Client: My target is an HNH endonuclease from Mesorhizobium, or possibly one domain of it: MPDTGGRRKRGSEWKLSNAHEVRQLVRVQCGLCNVRRWYQPGDLKEIFGDIEAELVGSKMSCERCGKHEFMHVETQNPTARERQGIRVRRLAEIRVIRRVLWRDED

My starting binder is an antibody Fv: VH: QVQLVQSGSEVKKPGASVTVSCKASGYTFTKHAIHWVRQAPGQGLEWIGWIDIDGGETNYGQKFEDRVSMTRETSISTAYMELRSLRSDDTAVYYCLTNILRGDEFEAYWGQGTLVTVSS VL: DIQMTQSPSTLSASVGDRVTITCRASQTIKKGLAWYQQKPGKAPNILIYKADTLINGVPARFSGGGSGTEFTLTISGLQPDDFATYYCQQFGGFHPTFGQGTKVEIK

Structure prediction before any mutation:
């Protein structure tokens, strides 16, 4: 749920771990490009940490236009029938690339 | 030049179906969704739905979900909207449109409109 | 769905006037709002997207403002070509809905 003018709605403290525990999915949609993706909250937690689910949109960019300001995010608990029509994008791998930086001692 | 050309006007009886086509040119058809919008005579604009051309995924307005189907044929750069179980209050001009962002420049391109008349 | 309430429904004005049209969203859409102009018998033309960004080629007398739930379109120095119907559309929700429109008429 989006944060509006500092007022909190029910669920503003609803974290990815909470959504995962109750078997929700996270629906992410770009309002400009109309690209929609479904994610497991646990996969998103592994990427972004246990943030509030509504903040996922601010951490993601549209794969089509590259912009983040039109990302709409909602947690959903689809029925078993609805889930048959949903293809969930799953986390396959996180790769860690070591980058060496040097500085001279003063 | 980006252009959306729609099929011609239709006259239908209540209970029938109509399919409106929208042929796109001047841009990469698969990179941008097609929206469908209608306008009844003397009334405002009403969003019906969109189709993501690349994957074919659709998103329909709640009012239309049971009666509308949106498809596309990428080989001829054409989108289709079928509206079923027509009623007299479905009489409207139906538009297709696409939104294109090129660098910092945004533009919306609309088809010329297709009048669908539903009468006994 | 997000409801868009446009006001006024009709506005009478003279050439040279400054007019302001308002759209209010039922929940926050951040800056996910576009403004359109429509003349009779023609498809709408977009004027502004993301609340305040003028589309290339649109005259500078048009400006947009607002964020969250309240948005405005302002025409400074109304011209004869500006008598038309104006719509807002939100794209901050899952279903991009329109306001009901504002007809700008010559006084």
């Amino acid at each position: 749920m989006p944060d509006t003018g500092g007022r909190r709605k029910r669920g503003s403290e609803w974290k990815l771990s909470n959504a995962h525990e109750v078997r929700q999915l996270v629906r992410v949609q770009c309002g400009l490009c109309n690209v929609r993706r479904w994610y497991q909250p646990g996969d998103l937690k592994e990427i972004f940490g246990d943030i509030e689910a509504e903040l996922v949109g601010s951490k993601m960019s549209c794969e089509r236009c590259g912009k983040h300001e039109f990302m709409h995010v909602e947690t959903q608990n689809p029925t078993a029938r609805e889930r048959q029509g949903i293809r969930v994008r799953r986390l396959a791998e996180i790769r860690v690339i070591r980058r060496v930086l040097w500085r001279d001692e003063d | 030049q980006v252009q959306l050309v729609q099929s011609g006007s239709e006259v239908k009886k209540p209970g029938a179906s109509v399919t409106v086509s929208c042929k796109a040119s001047g841009y990469t058809f698969t990179k941008h969704a097609i929206h469908w919008v209608r306008q009844a005579p003397g009334q405002g604009l009403e969003w019906i739905g969109w189709i993501d051309i690349d994957g074919g995924e659709t998103n329909y307005g709640q009012k239309f979900e049971d009666r509308v189907s949106m498809t596309r044929e990428t080989s001829i750069s054409t989108a289709y909207m079928e509206l079923r179980s027509l009623r007299s209050d479905d009489t409207a001009v139906y538009y297709c449109l696409t939104n294109i962002l090129r660098g910092d420049e945004f533009e919306a391109y609309w088809g010329q409109g297709t009048l669908v008349t539903v009468s006994s | 769905d997000i409801q868009m309430t446009q006001s006024p429904s009709t506005l009478s004005a003279s050439v040279g006037d400054r007019v302001t049209i308002t759209c209010r969203a039922s929940q926050t859409i951040k800056k996910g709002l576009a403004w359109y102009q429509q003349k009779p018998g023609k498809a709408p033309n977009i004027l502004i997207y993301k609340a305040d960004t003028l589309i290339n080629g649109v005259p500078a007398r048009f400006s947009g403002g607002g964020s969250g739930t309240e948005f405005t379109l302002t025409i400074s120095g109304l011209q004869p070509d500006d008598f038309a119907t104006y719509y807002c559309q939100q794209f901050g929700g899952f279903h991009p809905t329109f306001g009901q429109g504002t007809k700008v008429e010559i006084k």

Where does it sit?

Consultant: On the target's strands and loops around R27–W38 and R64–E74. Every structure and outcome here is a model's prediction, with no binding measurements behind it. Antibody residues carry HC or LC, numbered sequentially along each chain; unprefixed residues are the target's. Each mutant is compared with the parent, the best design so far.

Client: What about HC E57W + HC L101D?

Consultant: HC E57 grazes R36, and HC L101 rests against K67. The mutant is less likely to bind, by the model, and has no reliable placement. Losing an acid near arginine or a nonpolar contact with lysine could be responsible.

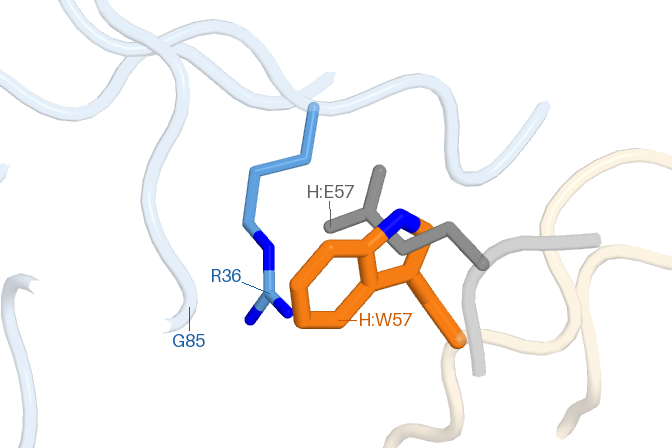
HC E57W near R36 and G85, with the old side chain gray, the new one orange and target residues blue. In every panel, a dashed line is a polar contact in that particular model; the text follows the consensus of the predictions, so the two can differ.

Client: And LC T28S + LC F91T?

Consultant: LC T28 has no consistent contact, while LC F91 lies against G31 and F70. Predicted affinity decreases. The binding geometry becomes uncertain, perhaps because threonine is too small and polar for the ring's nonpolar surroundings.

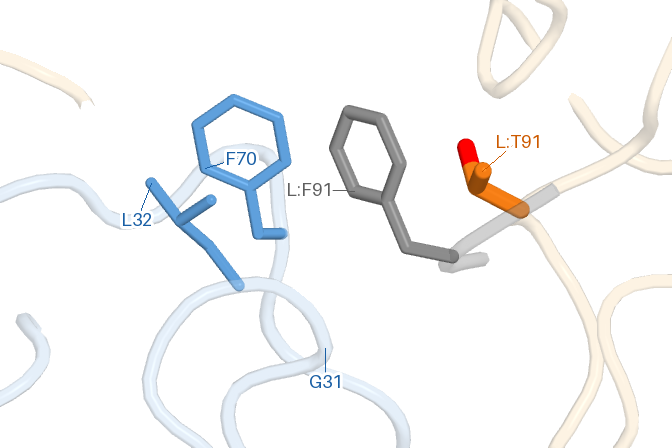
LC F91T with the target's G31, L32 and F70.

Client: How does HC T30A + HC H35R fare?

Consultant: HC T30 makes no lasting contact; HC H35 hydrogen-bonds to N34. The pair is computed to be unfavorable. No dependable complex emerges, and I suspect the long, charged arginine fits poorly beside N34.

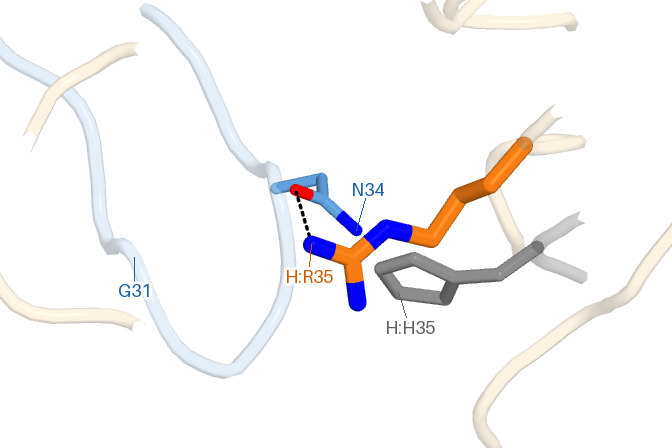
HC H35R beside the target's G31 and N34.

Client: Take HC D52E + HC F106D + LC F91Y.

Consultant: HC D52 forms a salt bridge with R64, HC F106 leans on L32, and LC F91 meets G31 and F70. The predicted effect is negative, with the docking unresolved. Putting a charge against leucine is a plausible cost, but the changes cannot be separated.

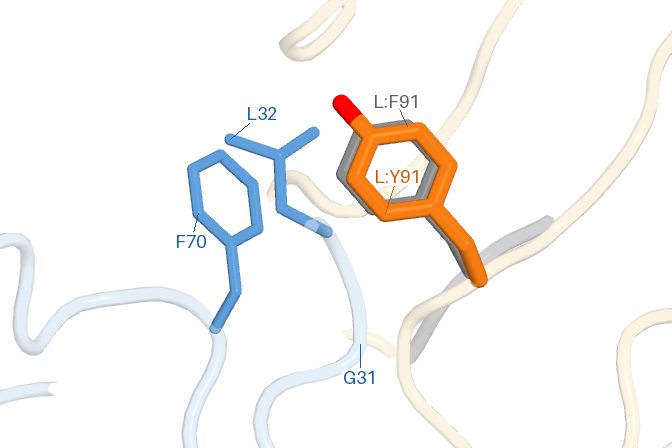
LC F91Y with the target's G31, L32 and F70.

Client: What happens with HC D52W + LC F94H?

Consultant: HC D52 pairs with R64. LC F94, in CDR-L3, spreads across R27, Q29, H72 and E74, its backbone bonding to Q29. The modelled interface deteriorates, leaving no trustworthy arrangement. Tryptophan cannot form the salt bridge, and the smaller, polar histidine may cover that patch less well.

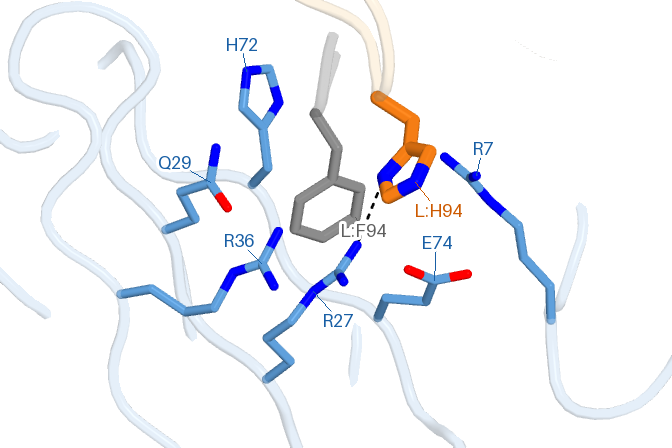
LC F94H among the target's R27, Q29, H72 and E74.

Client: Consider HC W50T + LC G32S + LC G92H.

Consultant: HC W50 lies over Q29 and N34, LC G32 brushes F70, and LC G92 makes a backbone hydrogen bond to H72. By the model, this mutant is less likely to bind. Its position is unclear; removing the broad indole or adding side chains at the glycines might spoil the fit.

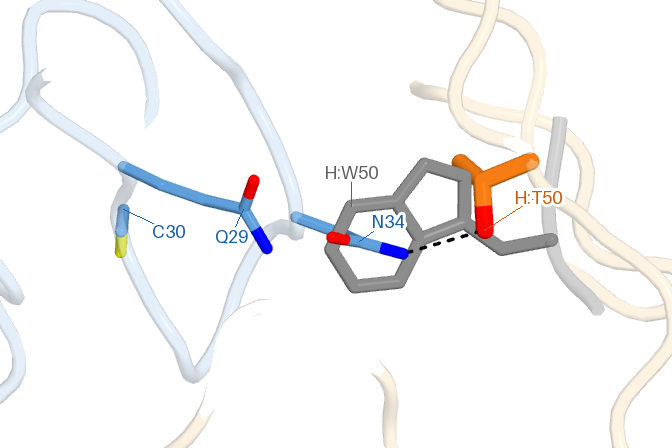
HC W50T near the target's Q29, C30 and N34.

Client: And HC N59D + LC P96Y?

Consultant: HC N59 only skims Q29 and R36, and LC P96 has no regular partner. Predicted affinity increases, so this becomes the parent. HC D59 forms salt bridges with R27 and R36, while LC Y96 hydrogen-bonds to N34 and the G31 backbone. Elsewhere, HC E57 gains a hydrogen bond to W38, and HC L101 reaches C65. An acid between arginines and a hydroxyl with polar partners both seem well suited, so either may contribute.

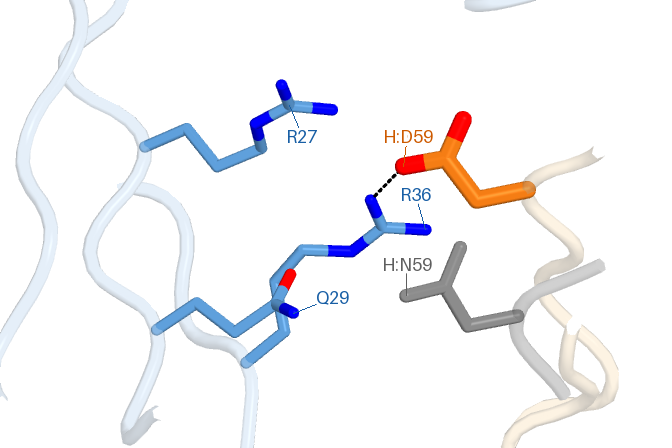
HC N59D with the target's R27, Q29 and R36.

Client: What of HC K31E + LC K31I + LC F91I?

Consultant: HC K31 bonds to R64 through its backbone, and LC K31 grazes F70. LC F91 now touches G31, L32 and F70, with a backbone bond to H72. Predicted affinity is essentially unchanged, and the parent stays. HC E31 keeps the backbone bond and LC I31 contacts E69 and F70, but LC I91 retains only F70. HC T58 and LC Y96 gain hydrogen bonds to R36 and Q29 respectively, while LC G93 loses its bond to H72. Gains and losses probably cancel.

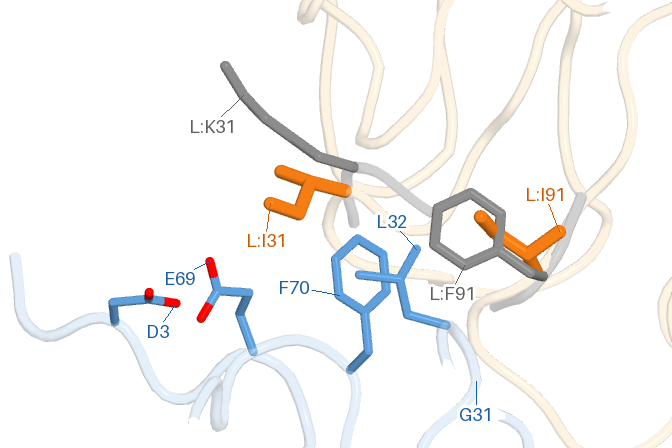
LC F91I and LC K31I with the target's G31, L32, E69 and F70.

Client: How about HC D104Y + LC F94M + LC Y96D?

Consultant: HC D104 is just within reach of K67. LC F94 covers its patch, now including V73, and LC Y96 bonds to G31 and N34. This combination is computed to be unfavorable, and the model cannot place it with assurance. Methionine lacks a flat face and aspartate lacks tyrosine's reach; either could matter.

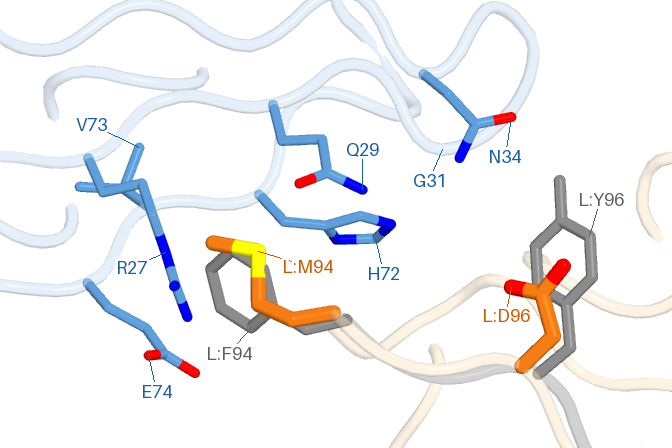
LC F94M and LC Y96D near the target's R27, Q29, G31, N34 and H72.

Client: And HC K31D + LC K50R?

Consultant: HC K31 has its backbone bond to R64; LC K50 rests on F70, near the like-charged K67. The predicted effect is neutral, so neither change is kept. HC D31 adds close contact and a salt bridge with R64. LC R50 pairs with E69 and still touches F70, but remains near K67. The contacts don't explain why these new bridges bring no gain.

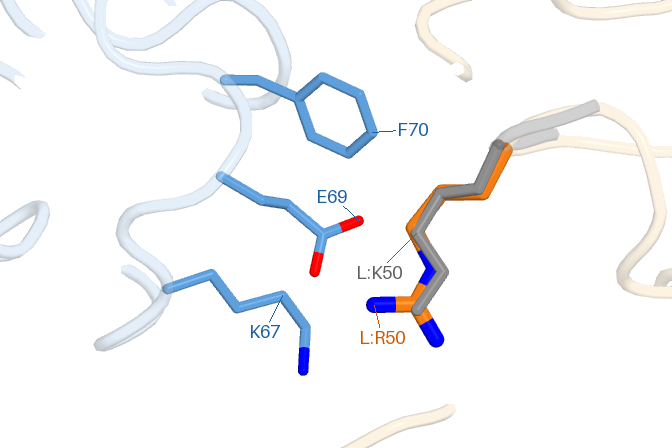
LC K50R with the target's K67, E69 and F70.

Client: What does HC H35N + LC G32F + LC F94N do?

Consultant: HC H35 bonds to N34, LC G32 brushes F70, and LC F94 spans R27, Q29 and H72–E74. Predicted affinity decreases, with no credible binding mode. Asparagine may leave much of that patch uncovered, or a ring replacing glycine may crowd the loop.

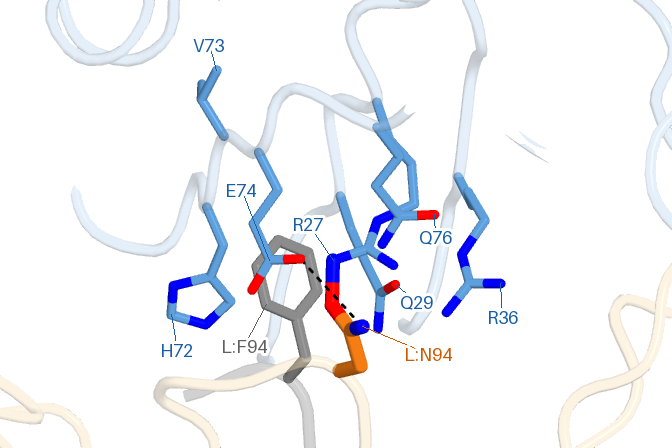
LC F94N among the target's R27, Q29, H72, V73 and E74.

Client: Take HC A33P + HC H35T.

Consultant: Both old residues meet N34, HC A33 by close contact and HC H35 by a hydrogen bond. The modelled interface improves greatly, making this the parent. HC P33 touches both N34 and V35, and HC T35 preserves the hydrogen bond. HC W50 now bonds to the N34 backbone, HC D54 pairs with R87, and HC K31 settles against R64. Rigid proline and compact threonine may seat CDR-H1 more snugly, though neither can be credited alone.

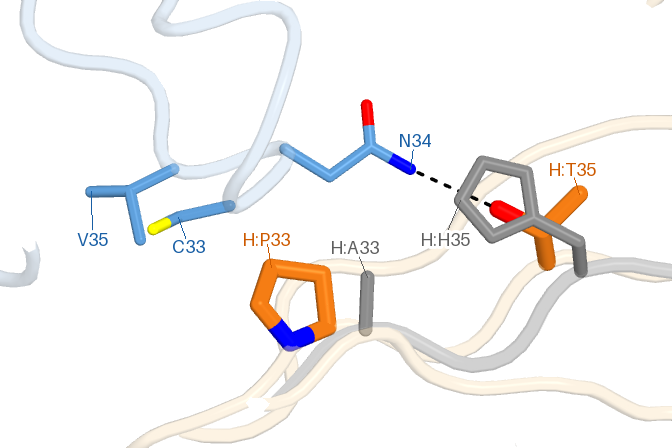
HC A33P and HC H35T beside the target's C33, N34 and V35.

Client: And LC Y49F + LC F94K?

Consultant: LC Y49, a framework residue, lies against L32; LC F94 covers its usual patch and bonds to Q29 through its backbone. The predicted effect is negative. LC F49 hardly reaches L32. LC K94 keeps the backbone bond, but its side chain contacts only R27, a like charge. HC D59 loses its bridge to R27, although LC K50 gains one to E69. Lost coverage and repulsion are the likely costs.

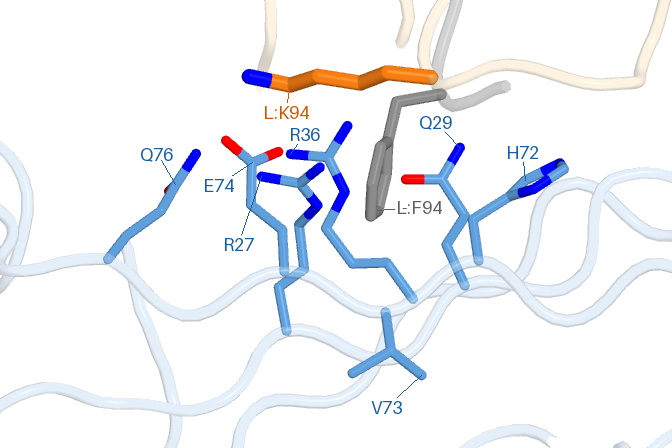
LC F94K with the target's R27, Q29, H72, V73 and E74.

Client: What about HC K31D + HC L101Y + HC F106Y?

Consultant: HC K31 touches R64 and bonds to it through its backbone. In CDR-H3, HC L101 contacts C65 and K67, and HC F106 contacts L32. This mutant is more likely to bind, by the model, and becomes the parent. HC D31 adds a salt bridge to R64, and HC Y101 extends its contacts to L32. HC Y106 stays against L32 and hydrogen-bonds to its backbone, while HC N99 loses such a bond. Since HC K31D appeared earlier in a neutral mutant, the tyrosines may matter more, but that involved another parent and partner change.

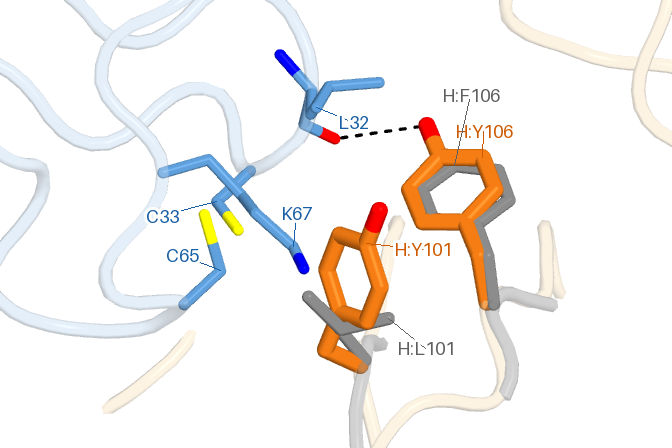
HC L101Y and HC F106Y around the target's L32, C33, C65 and K67.

Client: And HC P33F + HC E57H + LC G32A?

Consultant: HC P33 touches N34 and V35, HC E57 now bridges to R36 as well as bonding to and touching W38, and LC G32 skims F70. Predicted affinity decreases sharply. HC F33 keeps the same neighbors and LC A32 meets F70, but HC H57 abandons R36 and W38 for G85. HC T35 and HC W50 lose their hydrogen bonds to N34, and HC D59 loosens against R36. The bulky phenylalanine may displace N34, compounding the loss of the acid.

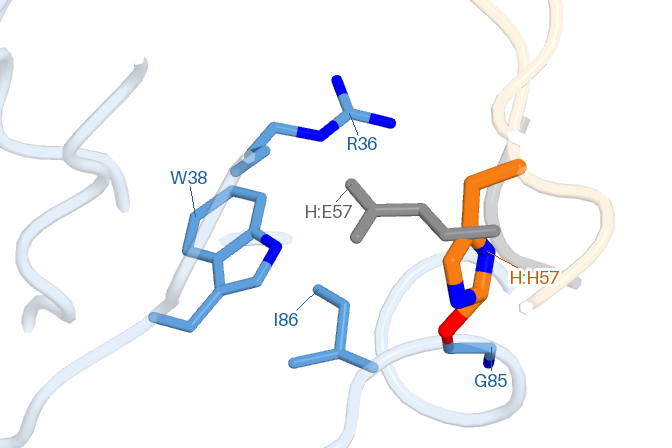
HC E57H with the target's R36, W38, G85 and I86.

Client: Which design is best overall?

Consultant: The one carrying HC K31D + HC A33P + HC H35T + HC N59D + HC L101Y + HC F106Y + LC P96Y. It has a confidently modelled interface and is far more likely to bind than the start, by the model: VH: QVQLVQSGSEVKKPGASVTVSCKASGYTFTDHPITWVRQAPGQGLEWIGWIDIDGGETDYGQKFEDRVSMTRETSISTAYMELRSLRSDDTAVYYCLTNIYRGDEYEAYWGQGTLVTVSS VL: DIQMTQSPSTLSASVGDRVTITCRASQTIKKGLAWYQQKPGKAPNILIYKADTLINGVPARFSGGGSGTEFTLTISGLQPDDFATYYCQQFGGFHYTFGQGTKVEIK

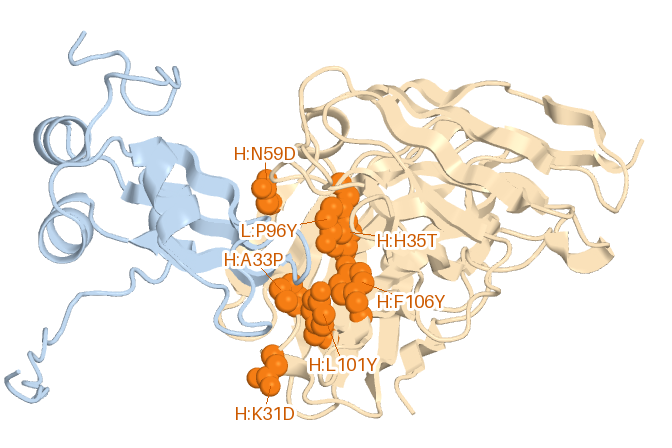
The final complex, with the target pale blue, the binder pale orange and side chains differing from the start as orange spheres.

Client: So what does this target want?

Consultant: The predictions favor a close fit around N34: compact HC P33 and HC T35, with the rings of HC W50 and LC Y96 alongside. They favor acids facing the arginines, with HC D59 at R27 and R36, HC E57 at R36, HC D31 at R64 and HC D54 at R87. Aromatics suit L32, through HC Y101, HC Y106 and LC Y49. LC F91 covers G31, L32 and F70, though isoleucine is tolerated there in one combination, and LC F94 spans R27, Q29 and H72–E74.

The warnings all come from combined changes, so they are tentative. The predictions argue against replacing LC F94, HC D52 or HC E57, enlarging LC G32, crowding N34, or putting acids at HC 101 and HC 106. Extra salt bridges alone do not guarantee higher predicted affinity.